# An antibody interface with biotin carboxyl carrier protein

The target is the biotin carboxyl carrier protein of bacterial acetyl-CoA carboxylase.

Target sequence: MSTRTDNLLPVEAVEQLCDLMEERGLAEVEISQGEMSIRIRRAIDATVSAPLLNQSPVDAPTSEHATGDPSEMATGDDVIASPMPGMFYRSAFPEDPPFVQVGETISVGDTICLIEAMKIFNEVQVEFSCQIVEVLVDNVTAVEFGQPLFQVKRI

Starting Fv, with heavy (H:) and light (L:) chains each numbered sequentially: VH: EVQLLESGPELVRLGASVKVSCKASGYTFTDHFMYWVKQSHGKSLEWIGYIYAGNGHASYNQKFKGKATLTVDKSSSTAFMHLNSLTSEDSAVYYCARTSYDAPTDDETMYWGQGTSVTVSS VL: DIVMTQAAPSVPVTPGESVSISCRSSKSLVHSRGRILLYWFLQRPGQSPQLLIYRNSNRVSGVPDRFSGSGSGTAFTLRISKVEAEDVGVYYCMQGLLMTATFGGGTKLDVK

In silico complex, binder last:
Amino acid sequence: MSTRTDNLLPVEAVEQLCDLMEERGLAEVEISQGEMSIRIRRAIDATVSAPLLNQSPVDAPTSEHATGDPSEMATGDDVIASPMPGMFYRSAFPEDPPFVQVGETISVGDTICLIEAMKIFNEVQVEFSCQIVEVLVDNVTAVEFGQPLFQVKRI
Amino acid sequence: EVQLLESGPELVRLGASVKVSCKASGYTFTDHFMYWVKQSHGKSLEWIGYIYAGNGHASYNQKFKGKATLTVDKSSSTAFMHLNSLTSEDSAVYYCARTSYDAPTDDETMYWGQGTSVTVSS
Amino acid sequence: DIVMTQAAPSVPVTPGESVSISCRSSKSLVHSRGRILLYWFLQRPGQSPQLLIYRNSNRVSGVPDRFSGSGSGTAFTLRISKVEAEDVGVYYCMQGLLMTATFGGGTKLDVK
């Protein structure tokens, strides 16, 4: 894995990221280094390379993964959900005080948790002022995209 | 009383591997993280990584990815650090450490093992 | 990566005098809601490190009140008033931002 600075052309980096995406089955990857940011999103190519046996209509709606009524996950009006799959952390450093505790009022832009995905710690920031009603996920627990993390009350 | 007892000094050859242990007592091992820290002779401290003892999830300083592997054994309340492909730059004292945060009082403290000296010889 | 710099590798001091130890970070350590993720450690000769100050200005229980931490942004100070012989050792600052940690190079307090 030795690379020279003069070999860090964007094309080579993109190729390596695409290989990683294929190996891991990722839909999107973004890497930032200094001023440079490379973002790659996998295209949906089902229309180009998806021949259908039995020739059913390609655009027929597939059933959604039906789950229980999502509104039943929260007792209040608002829930803050995970923006990505990953590992959930409540604090900036292990065993430091949590970013937020039940009963606290927080403002737009405040960090509420971290999600570790692809070895990167992503801050989740609130988009509205709210009071924390309940923390729905234990620290250091795997979460999925859209999984409720906090029950809140908008202010 | 919280105590962290590390394994004894290690003298190992270039290219070999070593496994350092950290036996925990005086608290519920599975409720806490364990940190590992390297200190080369006459130099500062370097964070290696941490592991949550409850589920074995570990996170590493990028510098130590591929060099160190952290594990735990819940039944013996023991954390382990495995170092592979040893070079002279791996000669150091290695510490395990654990923080404690008390939410009601907002107090924080930290407990350290006594350190394990690893010496890599040619 | 956040770089932590302690410009003075050692500071001589006479017992009873006061001393200040400086630490700088390459990035602000003021995080969400004003928390300052800066920590101070002491390592006495032949001993493991010990935490003295957490989150910039909070003393660990049992640490004498002659130790105090202050600062904000990228510049931090550990002050030791009325230095005692037991205060000999190397003092390290550390940042603990976003599940990472980086130590400064250390400042040796050379008590005469």

All structures and outcomes here come from computational prediction, and none has been measured in an experiment.

## The heavy chain beside target Val140

Round 1 makes the mutation H:p.Tyr52Val in CDR-H2, where the tyrosine rests against target Val140. The modelled interface deteriorates sharply, and the antibody can no longer be placed reliably on the target. A short, branched valine probably cannot cover the surface that the ring covered.

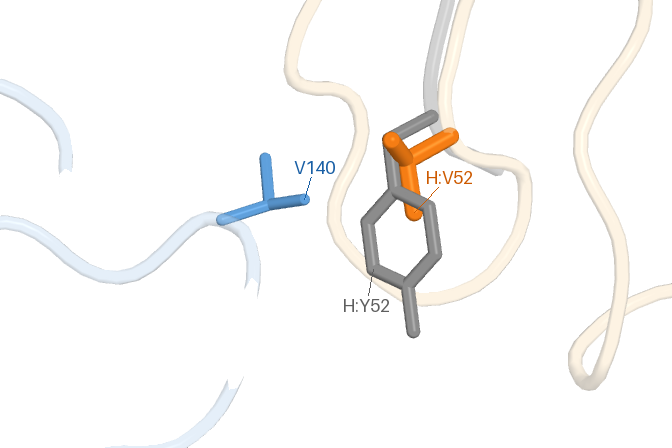
H:p.Tyr52Val overlaid on the earlier pose beside target Val140, with the old side chain gray, the new one orange and the target blue. Dashes in these pictures mark polar contacts in a single prediction; a bond that most other predictions lack is treated as absent in the text.

Round 2 replaces the same tyrosine over target Val140 with a longer aliphatic residue, H:p.Tyr52Leu. Again the modelled interface deteriorates severely, leaving no dependable arrangement of the complex. Together these rounds suggest that hydrophobicity alone is insufficient here, and that the size or flatness of a ring matters.

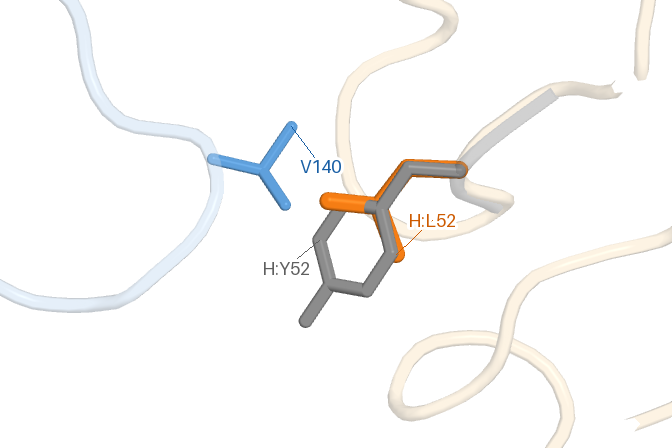
H:p.Tyr52Leu overlaid on the earlier pose, with target Val140.

## Around target Pro97 and Thr111

In round 3, L:p.Arg55Trp changes a CDR-L2 arginine that lies against target Pro97. A large deterioration of the modelled interface follows, and the predicted complex is too uncertain to show new contacts. Tryptophan often stacks well on proline, but this site may need arginine's flexibility, or its positive charge near target Asp96.

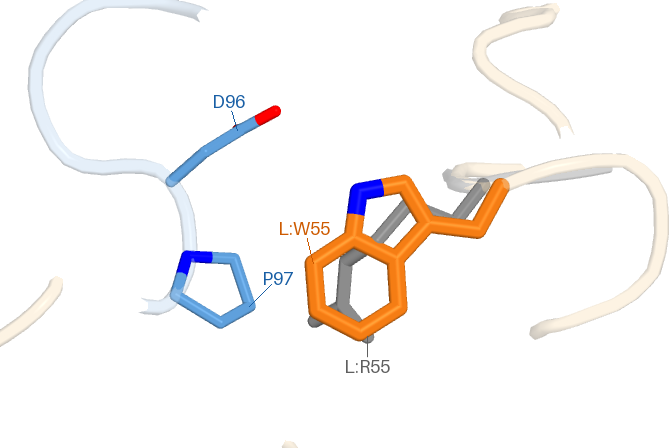
L:p.Arg55Trp overlaid on the earlier pose, with target Asp96 and Pro97.

Round 4 tests L:p.Ser32Leu in CDR-L1. The serine touches target Thr111 and hydrogen-bonds to its backbone. The modelled interface deteriorates greatly, and no trustworthy placement emerges. Leucine has no hydroxyl and needs more room, so a lost hydrogen bond and crowding are both plausible causes.

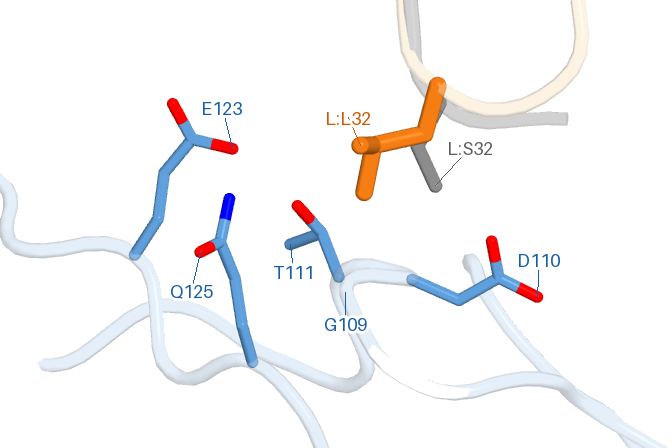
L:p.Ser32Leu overlaid on the earlier pose, near target Asp110, Thr111 and Glu123.

Round 5 combines H:p.Thr99Asn and H:p.Tyr101Ile in CDR-H3 with L:p.Ser32His. The original residues contact target Glu95, Pro97 and Thr111, respectively. Here too the modelled interface deteriorates sharply, with no reliable structure to inspect. Enlarging L:Ser32 is a suspect after round 4, but the three effects cannot be separated. The starting Fv remains the best design so far.

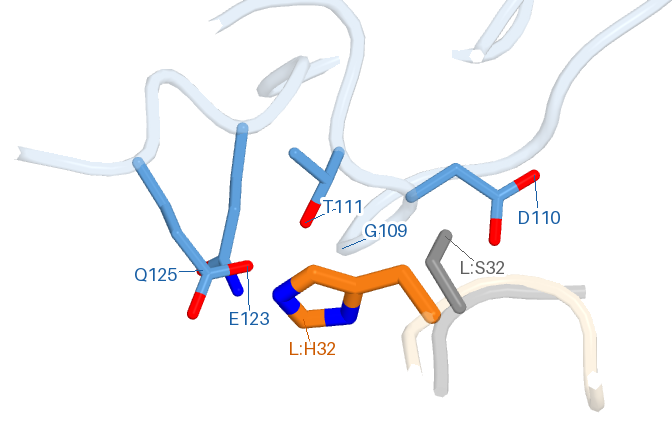
L:p.Ser32His overlaid on the earlier pose, near target Asp110, Thr111 and Glu123.

## The target loop from Ala92 to Asp96

Round 6 introduces L:p.Leu98Val in CDR-L3. The leucine makes a main-chain hydrogen bond with the backbone of target Ala92 and leans on target Leu114 and Glu123. The modelled interface deteriorates, so leucine stays. Valine retains only the Leu114 contact. Its shorter reach, and branching next to the main chain, may disturb both the packing and the backbone pairing.

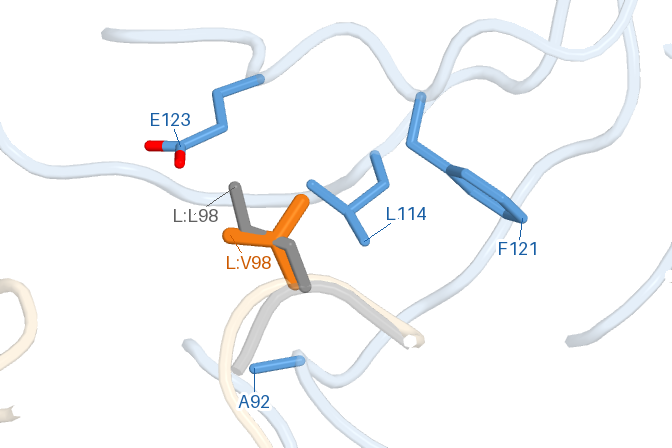
L:p.Leu98Val among target Ala92, Leu114, Phe121 and Glu123.

In round 7, H:p.Tyr50Arg replaces a CDR-H2 ring that sits against target Pro94. The modelled interface deteriorates, and the mutation is dropped. Arginine still reaches Pro94, but L:Arg35 loses its hydrogen bond to the backbone of target Pro97. A flexible, charged side chain may support this loop less well than a ring does.

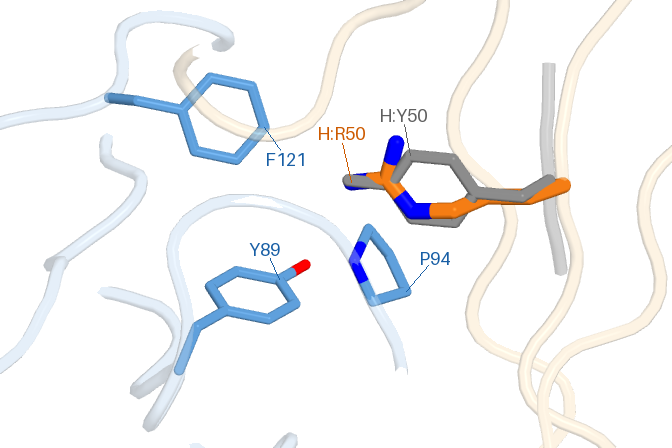
H:p.Tyr50Arg with target Tyr89, Pro94 and Phe121.

Round 8 makes L:p.Tyr39Trp in CDR-L1, where tyrosine hydrogen-bonds to target Asp96. The modelled interface improves, and this becomes the best design so far. Tryptophan gives up the hydrogen bond and lies against both target Phe93 and Asp96. The broader contact apparently outweighs the lost bond.

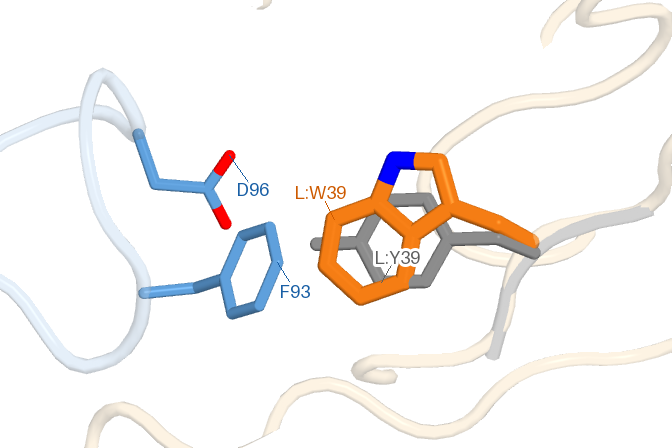
L:p.Tyr39Trp with target Phe93 and Asp96, the old binder overlaid on the new pose.

Round 9 applies H:p.Tyr35Gln in CDR-H1. This tyrosine touches target Phe93 and Pro94 and hydrogen-bonds to the proline's backbone. Once more the modelled interface improves, and the mutation is kept alongside L:Trp39. Glutamine holds only the Phe93 contact. Elsewhere, H:Tyr50 gains packing and a hydrogen bond with target Tyr89, while H:Ser59 loses a hydrogen bond to target Glu116. The slimmer residue may let its neighbours settle more favorably.

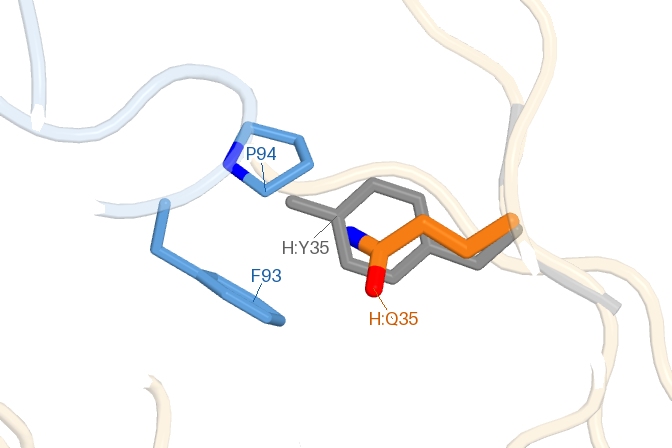
H:p.Tyr35Gln with target Phe93 and Pro94, the old binder overlaid on the new pose.

Round 10 tests L:p.Met99Trp in CDR-L3. Methionine nestles among target Tyr89, Ala92, Phe93, Pro94 and Phe121, and pairs its backbone with that of Ala92. The modelled interface deteriorates, so methionine is retained. Tryptophan preserves those contacts and even adds hydrogen bonds to the backbone of target Ser91 and Ala92, but H:Tyr50 loses its packing against Tyr89. A rigid, bulky ring may win its own contacts at a neighbour's expense.

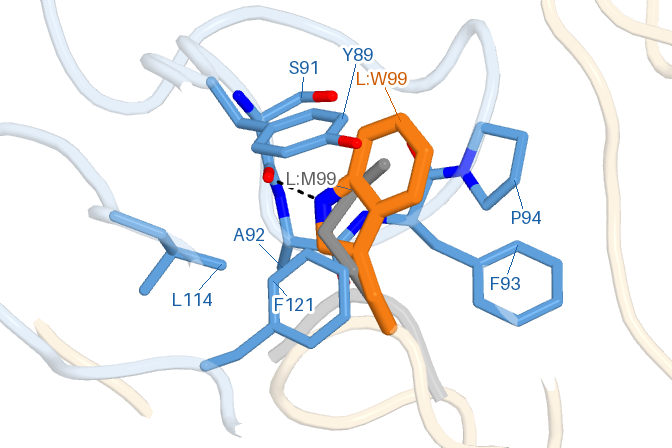
L:p.Met99Trp near target Tyr89, Ser91, Ala92 and Phe121, the old binder overlaid on the new pose.

## CDR-L1 and the heavy-chain loops

In round 11, L:p.His31Trp alters a histidine that contacts target Phe99 and Thr111 and hydrogen-bonds to target Glu123. The modelled interface is essentially unchanged, and histidine stays. Tryptophan touches Phe99 and Glu123 without the hydrogen bond, while L:Leu98 exchanges Glu123 for target Phe121. The gains and losses seem to cancel.

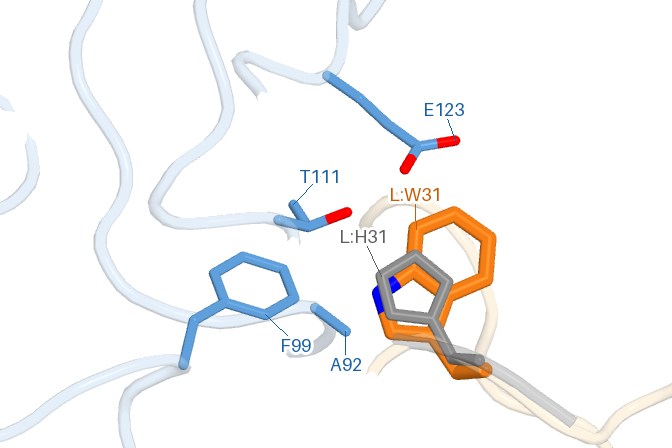
L:p.His31Trp with target Ala92, Phe99, Thr111 and Glu123.

Round 12 makes L:p.Ile36Phe, at a position with no persistent contact with the target. The modelled interface holds about level, and the mutation is not carried forward. Phenylalanine finds no lasting partner either, which probably explains the lack of effect.

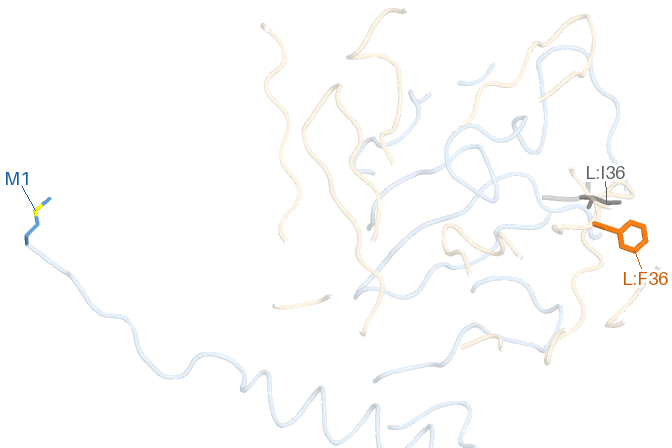
L:p.Ile36Phe, shown with target Met1.

Round 13 combines H:p.Tyr52Phe, H:p.Glu108Val and L:p.Leu37Phe. Beforehand, H:Tyr52 covers target Val140, H:Glu108 in CDR-H3 sits near the likewise negative target Asp96, and L:Leu37 touches target Ala92. The modelled interface improves, and all three mutations join the best design so far.

Both phenylalanines keep their predecessors' contacts, and H:Val108 meets target Pro97. H:Arg98 gains a salt bridge to target Glu95, while H:Tyr101 adds contact with target Pro98 and a hydrogen bond to target Gln101. Some contacts disappear, including the backbone hydrogen bond from H:Phe33 to Glu95. Relief of charge repulsion is a plausible explanation, although no mutation is tested alone.

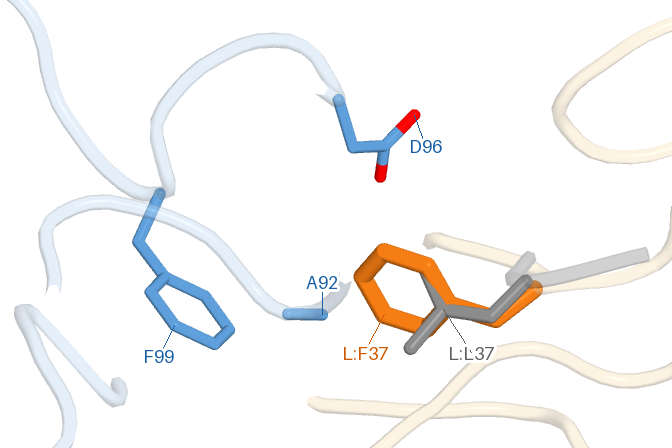
L:p.Leu37Phe with target Ala92, Asp96 and Phe99, the old binder overlaid on the new pose.

Round 14 brings together H:p.Phe52Leu, H:p.Tyr101Pro and L:p.Ser32Lys. On the target, the phenylalanine touches Val140, the tyrosine engages Pro97, Pro98 and Gln101, and the serine meets Asp110 and the Thr111 backbone. The modelled interface deteriorates steeply, and the set is discarded. No credible placement remains to explain why, but the result is consistent with rounds 2 and 4, where losing the same ring or enlarging the same serine is damaging by itself.

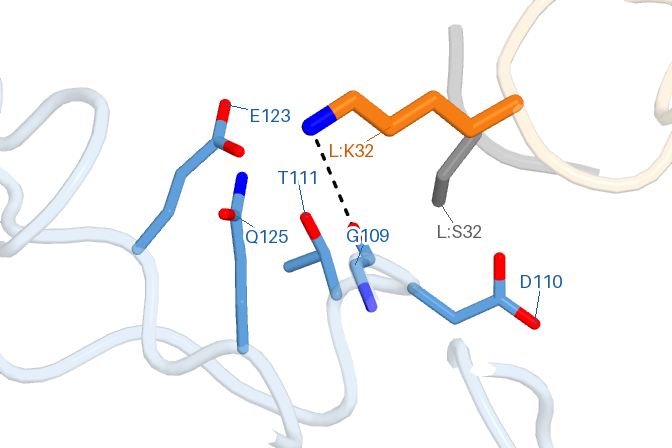
L:p.Ser32Lys near target Asp110, Thr111 and Glu123.

Round 15 makes L:p.Trp39Lys, replacing the ring that lies against target Phe93 and Asp96. The modelled interface improves, and lysine is kept. It gives up Phe93 but forms a salt bridge with Asp96. Among other shifts, H:Phe33 regains its bond to target Glu95 as H:Arg98 loses its salt bridge, L:Phe37 reaches target Phe99, and L:Arg55 takes over from L:Arg35 at the backbone of target Pro98. In this background, charge pairing seems more valuable than tryptophan's broad surface.

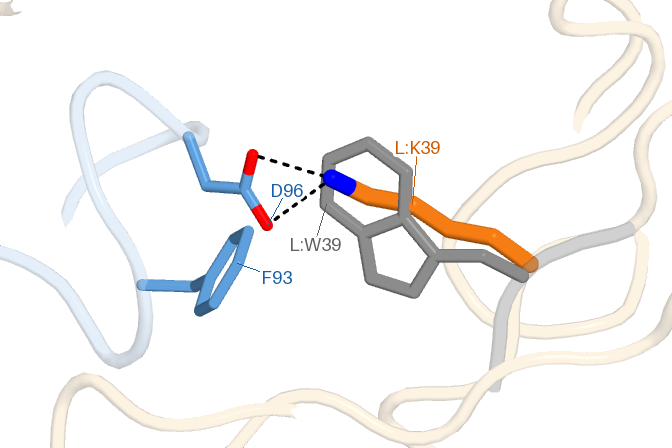
L:p.Trp39Lys with target Phe93 and Asp96.

## The whole interface

The best design overall carries H:p.Tyr35Gln, H:p.Tyr52Phe, H:p.Glu108Val, L:p.Leu37Phe and L:p.Tyr39Lys. Its modelled interface improves greatly on the starting one and is predicted with confidence.

Final sequence: VH: EVQLLESGPELVRLGASVKVSCKASGYTFTDHFMQWVKQSHGKSLEWIGYIFAGNGHASYNQKFKGKATLTVDKSSSTAFMHLNSLTSEDSAVYYCARTSYDAPTDDVTMYWGQGTSVTVSS VL: DIVMTQAAPSVPVTPGESVSISCRSSKSLVHSRGRIFLKWFLQRPGQSPQLLIYRNSNRVSGVPDRFSGSGSGTAFTLRISKVEAEDVGVYYCMQGLLMTATFGGGTKLDVK

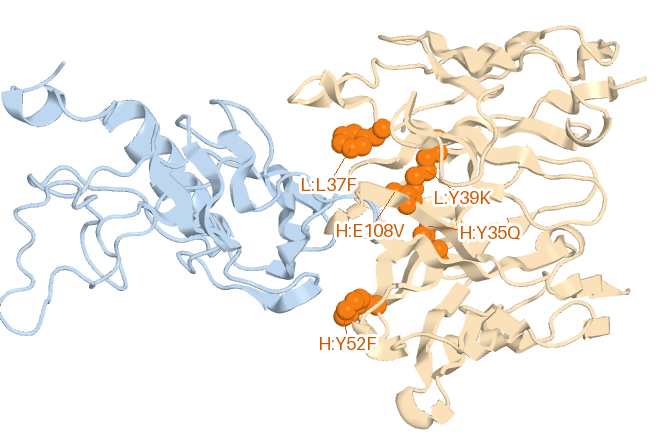
The final complex, with the target pale blue, the binder pale orange and side chains that differ from the start as orange spheres.

The predictions favor a binder that fits closely around the target loop from Ala92 to Pro98. L:Leu98 and L:Met99 supply hydrophobic packing and backbone pairing, H:Tyr50 lays a ring against target Tyr89 and Pro94, and H:Gln35 suits the space beside target Phe93 better than tyrosine. Near target Asp96, they favor a positive side chain, L:Lys39, and possibly the removal of negative charge, as with H:Val108.

On either side of that loop, the favored designs keep an aromatic ring at H:52 against target Val140, a small hydrogen-bonding serine at L:32, and arginine at L:55. The changes to avoid, according to the predictions, are valine or leucine at H:52, arginine at H:50, added bulk at L:32, valine at L:98, and tryptophan at L:55 or L:99.